# Exploring a minibinder for a Shinella response regulator

The target is a response regulator from Shinella, possibly a single domain of it.

Target sequence: MRKVLVVEDEVLIRLTLVDALHEAGFDVLDTGSAEHAIEIINAQTIHLLFTDIQLPGKLTGLDLAHRVFERFPDAGIIVASGRIQPMSTDLPPAAKFFSKPFGFDEIIACFKGMNRP

Starting binder sequence: SREERLERFEERFKGKSEEELKELQERLEEEFLRFMDRYGTEEEKEEVKRIYEEERARKEKSPRERFIRIAGITLIYLEEALNQ

In silico complex, binder last:
Amino acid sequence: MRKVLVVEDEVLIRLTLVDALHEAGFDVLDTGSAEHAIEIINAQTIHLLFTDIQLPGKLTGLDLAHRVFERFPDAGIIVASGRIQPMSTDLPPAAKFFSKPFGFDEIIACFKGMNRP
Amino acid sequence: SREERLERFEERFKGKSEEELKELQERLEEEFLRFMDRYGTEEEKEEVKRIYEEERARKEKSPRERFIRIAGITLIYLEEALNQ
């Protein structure tokens, strides 16, 4: 079972995305904090990352995406933002960007297509 | 299923104090009403407000029970809104 880390400080989005991913059969870890996300990334294997770009504190979702890519080069990565934001060169290779609002089915379908055979 | 969803919510928030749950509920309601301002109809927003008010008026429910109900209701309405 693939493990998804969801990093999102807004309670609404985090609750709904985590629930949808559980219903789709993923093993899900979640946090609202980039610092806690780093602890998780350092402590265990992550196959998939969803992160909002803007997070409280000094670290951003782009920092998390690069950290996951460095540690788990084959991990699937989705980055989300409420505003038009990153250049493709700001993202790790093969990372996908979604603008808010997004459909949870779109996120799930994207993750299901990632790091398959 | 609904029962599996409720069990996951209860387990996920098991370690939160009543005060933390009240804060989470306020944030969730505020965030969803802001979402409805941007992406929903006025009728949908008013229905959600009415439902939140009804849930807050149920004095016999604990803060934990109230949070779980509000979260479940919010998920249903969000899923409906996003399918538009």
């Amino acid at each position: 079972m693939r493990k998804v880390l969801v990093v999102e400080d807004e309670v609404l989005i985090r609750l709904t995305l985590v629930d949808a991913l559980h219903e789709a059969g993923f093993d899900v870890l979640d946090t609202g904090s980039a610092e806690h996300a780093i602890e998780i990334i350092n402590a265990q294997t992550i196959h998939l990352l969803f992160t909002d770009i803007q997070l409280p504190g000094k670290l951003t979702g782009l920092d998390l995406a690069h950290r996951v890519f460095e540690r788990f080069p084959d991990a699937g990565i989705i980055v989300a933002s409420g505003r038009i934001q990153p250049m493709s060169t700001d993202l790790p290779p093969a990372a996908k960007f979604f603008s808010k609002p997004f459909g949870f089915d779109e996120i799930i379908a994207c993750f299901k297509g990632m790091n398959r055979p | 299923s609904r029962e599996e969803r409720l069990e996951r919510f209860e387990e996920r928030f098991k370690g939160k104090s009543e005060e933390e749950l009240k804060e989470l509920q306020e944030r969730l309601e505020e965030e969803f009403l802001r979402f409805m301002d941007r992406y929903g109809t006025e009728e949908e927003k008013e229905e959600v407000k009415r439902i939140y008010e009804e849930e807050r008026a149920r004095k016999e429910k604990s803060p934990r029970e109230r949070f779980i109900r509000i979260a479940g209701i919010t998920l249903i309405y969000l899923e409906e809104a996003l399918n538009q």

All structures and binding changes here are computed rather than measured, and reflect how a prediction model rates each mutant's interface.

## R8E

Problem: In binder helix 1, R8 forms salt bridges with target D19 and E23 and rests against H22. What does reversing its charge do?

Solution: The mutant is expected to be a weaker binder, so the starting design remains the template. It has no reliable placement, possibly because the two target acids repel glutamate.

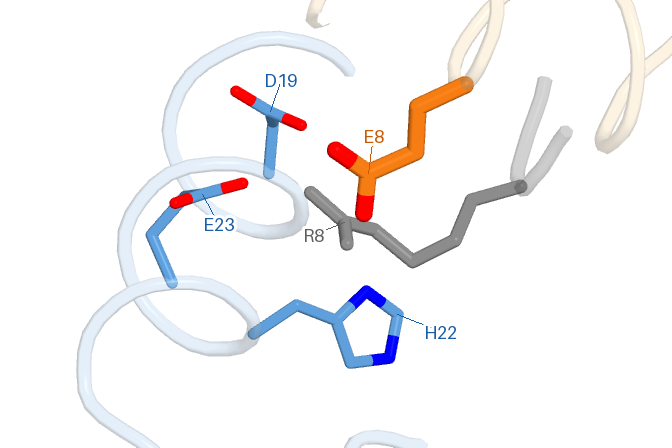
R8E overlaid on the template's pose, with the old side chain gray, the new one orange and target D19, H22 and E23 blue. Only one of the repeated predictions is pictured each time, with dashes for its possible hydrogen bonds; the discussion ignores those that don't recur across predictions.

## E31Q

Problem: In binder helix 2, E31 lies against target E10 and V11 and hydrogen-bonds to the backbone of V11 and L12. How does an amide compare?

Solution: A weaker binder is expected, and E31 stays. The pose is uncertain, but a carboxylate may accept those backbone hydrogen bonds better than an amide.

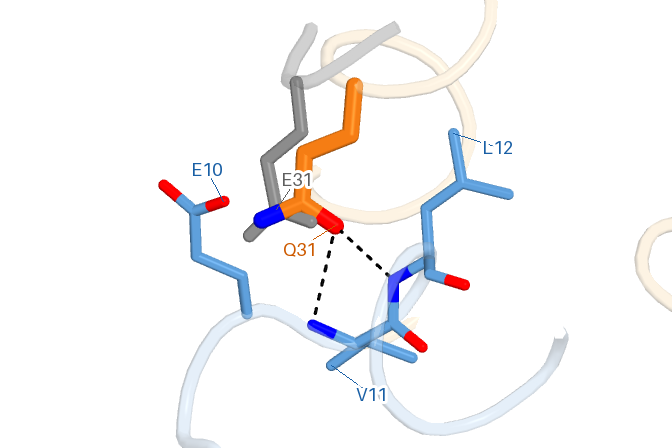
E31Q beside target E10, V11 and L12.

## F9H, F35L and L75N

Problem: Binder F9 grazes target L15 and D19, binder F35 grazes target L12, and L75 in binder helix 4 covers target L15, T16 and D19. What happens when all three change?

Solution: This mutant is expected to bind more weakly and is dropped. No dependable pose emerges. Polar asparagine may suit target L15 poorly, though the substitutions cannot be separated.

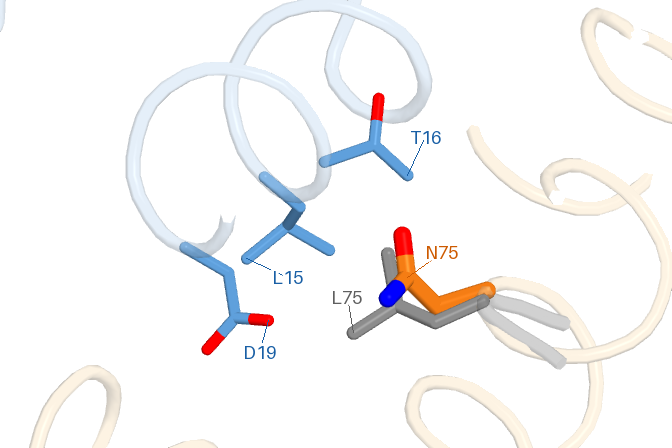
L75N overlaid on the template's pose, near target L15, T16 and D19.

## R8Y

Problem: What if tyrosine replaces binder R8, the partner of target D19, H22 and E23?

Solution: Predicted binding is about the same, and the template keeps R8. The binder sits differently, with Y8 against target F104, so this says little about tyrosine at the original site.

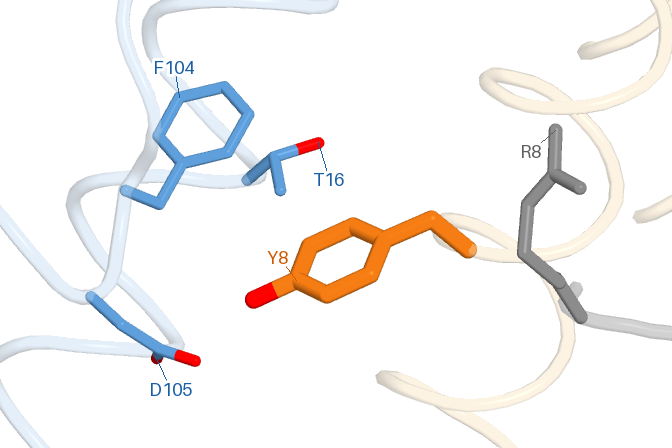
R8Y near target T16, F104 and D105, with the old binder overlaid on the new pose.

## R8F, E31Y and F32Y

Problem: Binder R8 pairs with target acids, E31 bonds to the target backbone, and F32 touches target L12. How do three aromatic replacements fare?

Solution: They are expected to make a weaker binder and are discarded. The placement is unresolved. Losing the E31 carboxylate may contribute, as with E31Q.

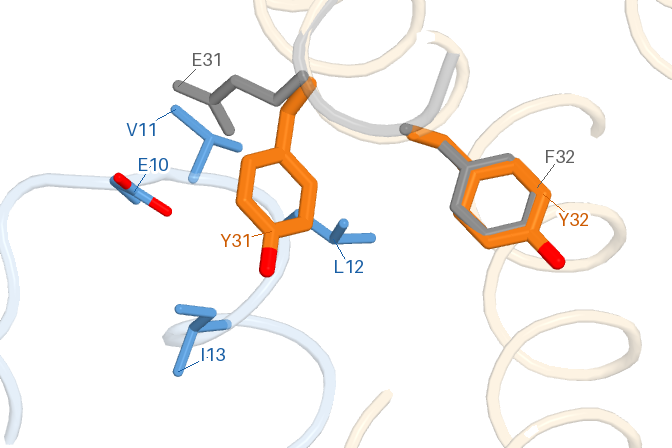
E31Y and F32Y overlaid on the template's pose, near target E10, V11, L12 and I13.

## L75M

Problem: Binder L75 sits on target L15, T16 and D19. What does unbranched methionine do there?

Solution: The mutant is expected to be a much stronger binder and becomes the template. M75 touches the same residues, so its flexibility may simply allow a better fit. Elsewhere, binder T74 and L82 gain contacts with target L12 and P101 respectively, binder R27 leaves target V11, and binder E31 nears the like-charged target E10.

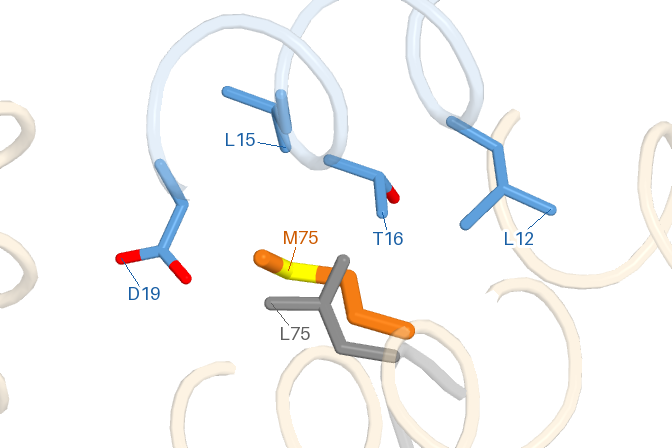
L75M among target L12, L15, T16 and D19.

## R5Y, R12Q and M75L

Problem: In binder helix 1, R5 forms salt bridges with target D19 and E23, and R12 with target D30. What follows from neutralizing both while returning M75, over target L15, to leucine?

Solution: A much weaker binder is expected, and the template stands. The mutant cannot be placed reliably. Undoing L75M probably hurts, and removing the salt bridges may add to the cost.

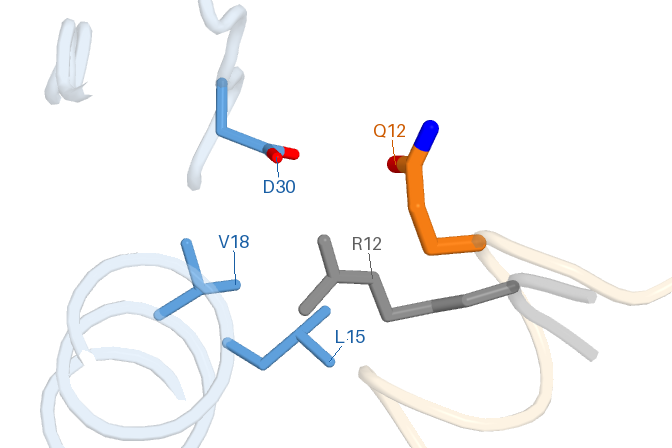
R12Q overlaid on the template's pose, near target L15, V18 and D30.

## I76A, A81M and N83D

Problem: I76 and A81 in binder helix 4 make no lasting target contact, while N83, in the following loop, hydrogen-bonds to the backbone of target F104 and D105. What do these substitutions bring?

Solution: Together they are expected to give a stronger binder, and all three enter the template. D83 keeps the hydrogen bonds and lies against target G103, F104 and D105. Its carboxylate may suit that backbone despite the charge on D105, but no single substitution can be credited.

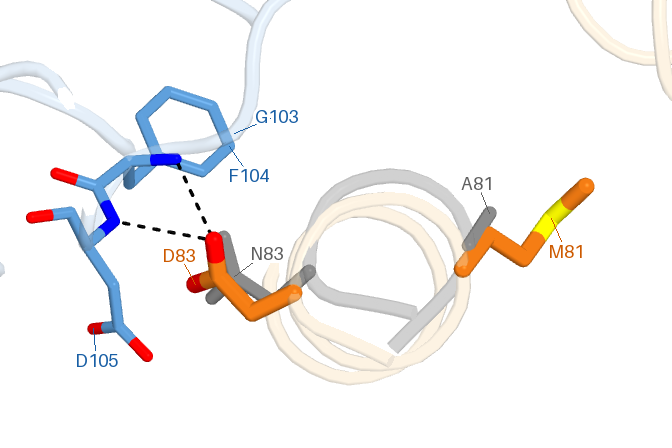
N83D and A81M with target G103, F104 and D105.

## K16L

Problem: K16, in a binder loop, has no regular target partner. Does leucine matter here?

Solution: Expected binding is essentially unchanged, and K16 stays. Leucine also finds no partner, which probably explains the result.

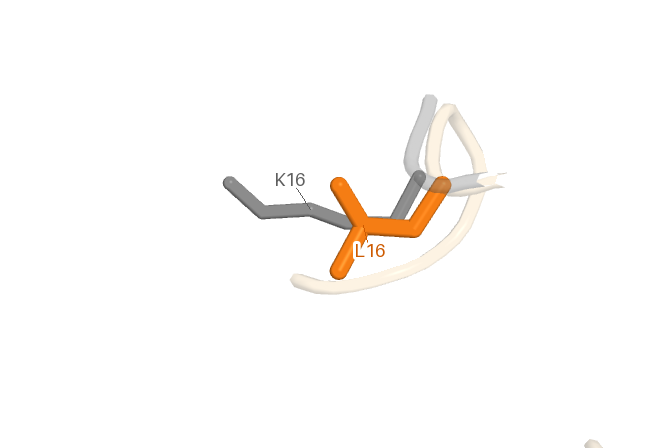
K16L, with no target residue near enough to draw.

## Y39Q

Problem: Y39 in binder helix 2 rests on target P101. What is the effect of glutamine?

Solution: The mutant is expected to be a much weaker binder, so Y39 remains. The pose changes, and Q39 only brushes target P56. Aromatic rings stack well on proline, and this pairing may anchor the binder.

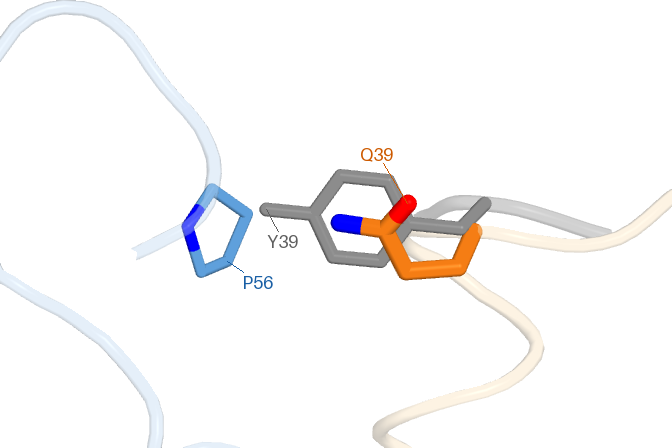
Y39Q near target P56, with the old binder overlaid on the new pose.

## E79R

Problem: E79 in binder helix 4 only skims target T16, A20 and F104. What does a positive charge do here?

Solution: A stronger binder is expected, and R79 joins the template. It lies against target T16 and F104 and forms salt bridges with E23 and D105. These gains apparently outweigh two lost contacts, binder R8 with target E23 and binder L82 with target F104.

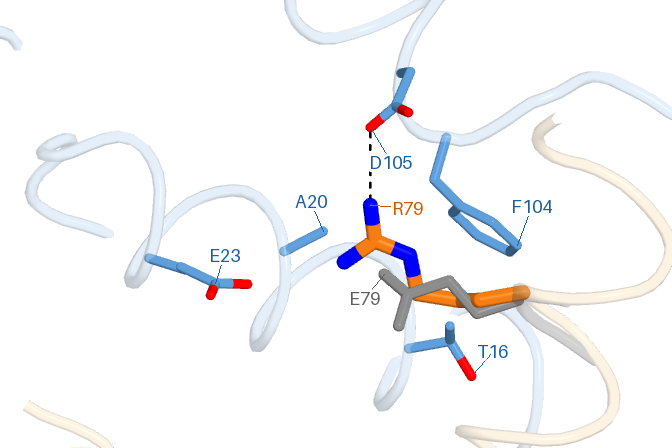
E79R among target T16, A20, E23, F104 and D105.

## E31K, L78R and D83E

Problem: Binder E31 and D83 both bond to the target backbone, while L78 in helix 4 meets target L12, T16 and F104. What comes of two basic residues and a longer acid?

Solution: Predicted binding is far weaker, and none is kept. K31 and E83 lack the backbone hydrogen bonds, while R78 brings a charge against hydrophobic target L12 and F104. Any of these could contribute.

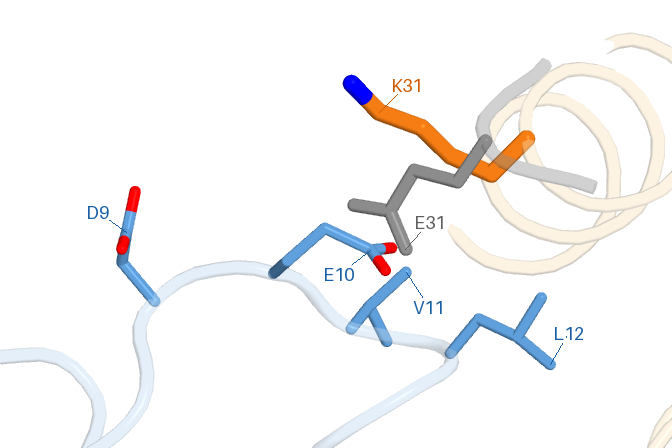
E31K beside target D9, E10, V11 and L12.

## E10R, E44Q and L78Y

Problem: Binder E10 (helix 1) and E44 (helix 3) lack stable target contacts, whereas L78 touches target L12, T16 and F104. How does this combination compare?

Solution: An equally strong binder is expected, more or less, so the template holds. Y78 keeps leucine's contacts and adds target I13, suggesting room for a ring. The other two positions stay unengaged.

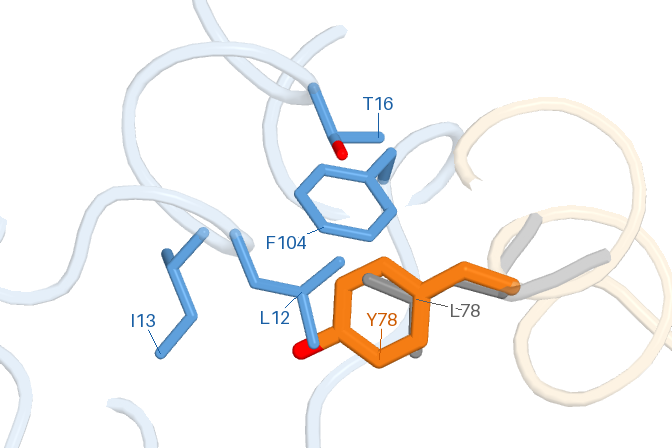
L78Y among target L12, I13, T16 and F104.

## E54R

Problem: E54 in binder helix 3 makes no persistent target contact. What does charge reversal do?

Solution: Predicted binding hardly moves, and E54 is retained. Arginine makes no lasting contact either, which is the likely reason.

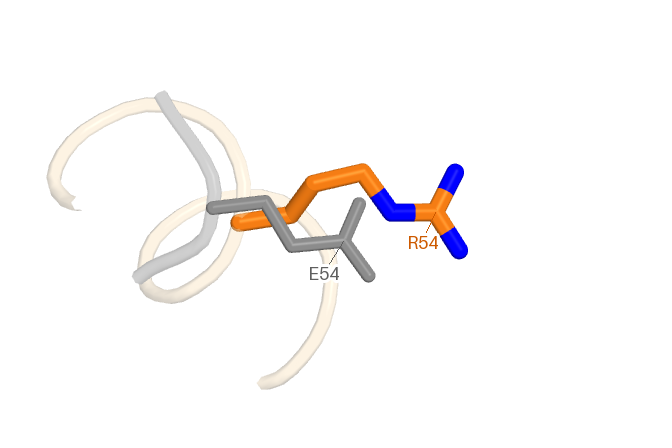
E54R, with no target residue within drawing range.

## R12T, T74S and L78Y

Problem: Binder R12 engages target V18 and D30, while binder T74 and L78 share target L12. What if the first two shrink and the third grows?

Solution: The mutant is expected to be a comparable binder and is not adopted. T12 loses its partners, S74 only grazes target L12, and Y78 again reaches target I13. The losses may be minor or offset by the gains.

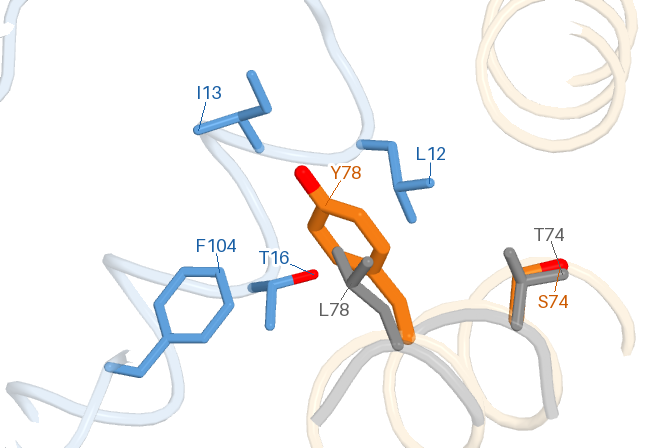
L78Y and T74S with target L12, I13, T16 and F104.

## D83E

Problem: Binder D83 lies along target G103 to D105, bonding to the backbone. What does one extra methylene do by itself?

Solution: It is expected to make a weaker binder, and D83 stays. E83 loses the packing and hydrogen bonds yet remains near the negative target D105. Glutamate is probably too long for a site that accepts aspartate and asparagine.

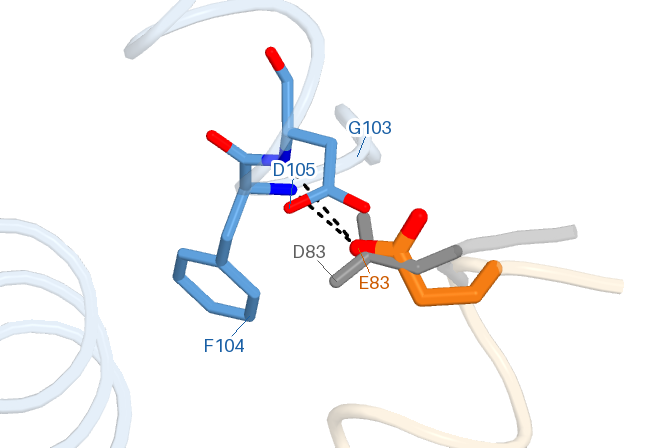
D83E beside target G103, F104 and D105.

## L28I, Y39H and R79Q

Problem: In binder helix 2, L28 touches target L12 and Y39 touches target P101, while binder R79 bridges target E23 and D105. What results from replacing all three?

Solution: Similar binding is expected, leaving the template as it is. I28 shifts to target V11, and H39 keeps a ring on target P101. Q79 loses both salt bridges, but binder R8 regains target E23, perhaps compensating.

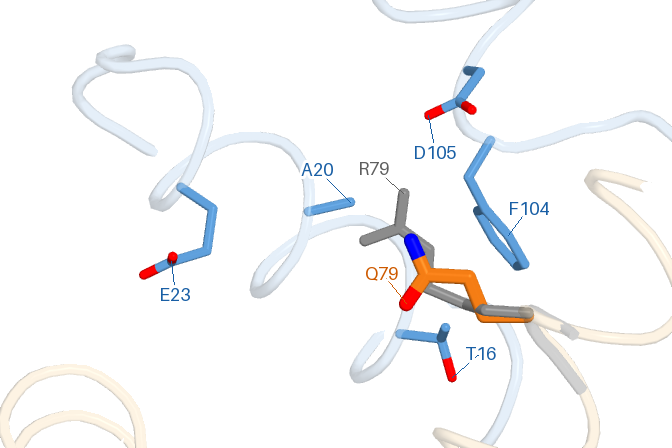
R79Q with target T16, A20, E23, F104 and D105.

## L82F

Problem: L82 in binder helix 4 contacts target P101 and F102. How does phenylalanine fare?

Solution: The mutant is expected to be a weaker binder, so L82 remains. F82 adds target F104, but binder R79 loses target T16 and binder R12 loses target V18. Other contacts appear too, so the cause is unclear, though the bulkier ring may shift the interface.

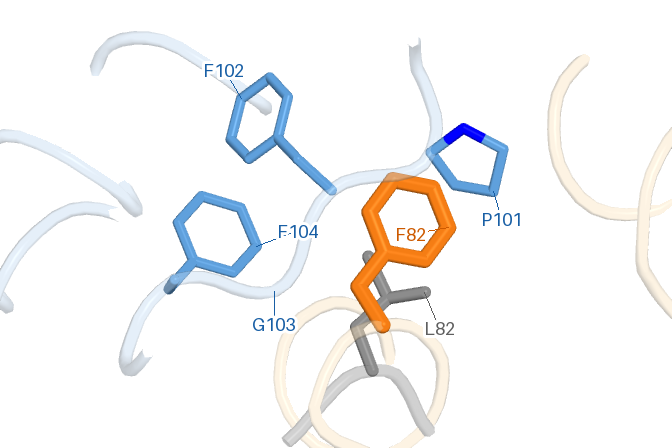
L82F beside target P101, F102, G103 and F104.

## What this target wants from a binder

The best design carries L75M, I76A, E79R, A81M and N83D. It has a confidently modelled interface and is expected to be a much stronger binder than the start.

Final binder sequence: SREERLERFEERFKGKSEEELKELQERLEEEFLRFMDRYGTEEEKEEVKRIYEEERARKEKSPRERFIRIAGITMAYLREMLDQ

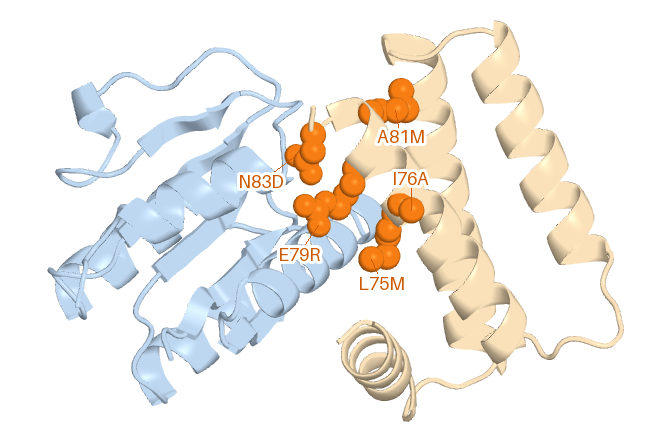
The final complex, with the target pale blue, the binder pale orange and the substituted side chains as orange spheres.

The predictions favor a hydrophobic center over target L12, L15, T16 and F104, built from binder L28, F32, M75 and L78. Methionine at 75 gives the largest single gain, and tyrosine appears tolerated at 78. Against target P101, they favor a ring at binder position 39 and leucine over phenylalanine at 82.

They also favor side chains that hydrogen-bond to the target backbone: glutamate at binder position 31 and a short acceptor such as aspartate at 83. Binder R5, R12 and R79 complement the acidic target D19, E23, D30 and D105, although not every salt bridge seems essential.

The predictions argue against glutamate at binder positions 8 or 83 and glutamine at 31 or 39. Polar or charged residues at 75 and 78 also look unfavorable, but appear only in combined mutants. Substitutions away from the interface, at 16 and 54, make little predicted difference.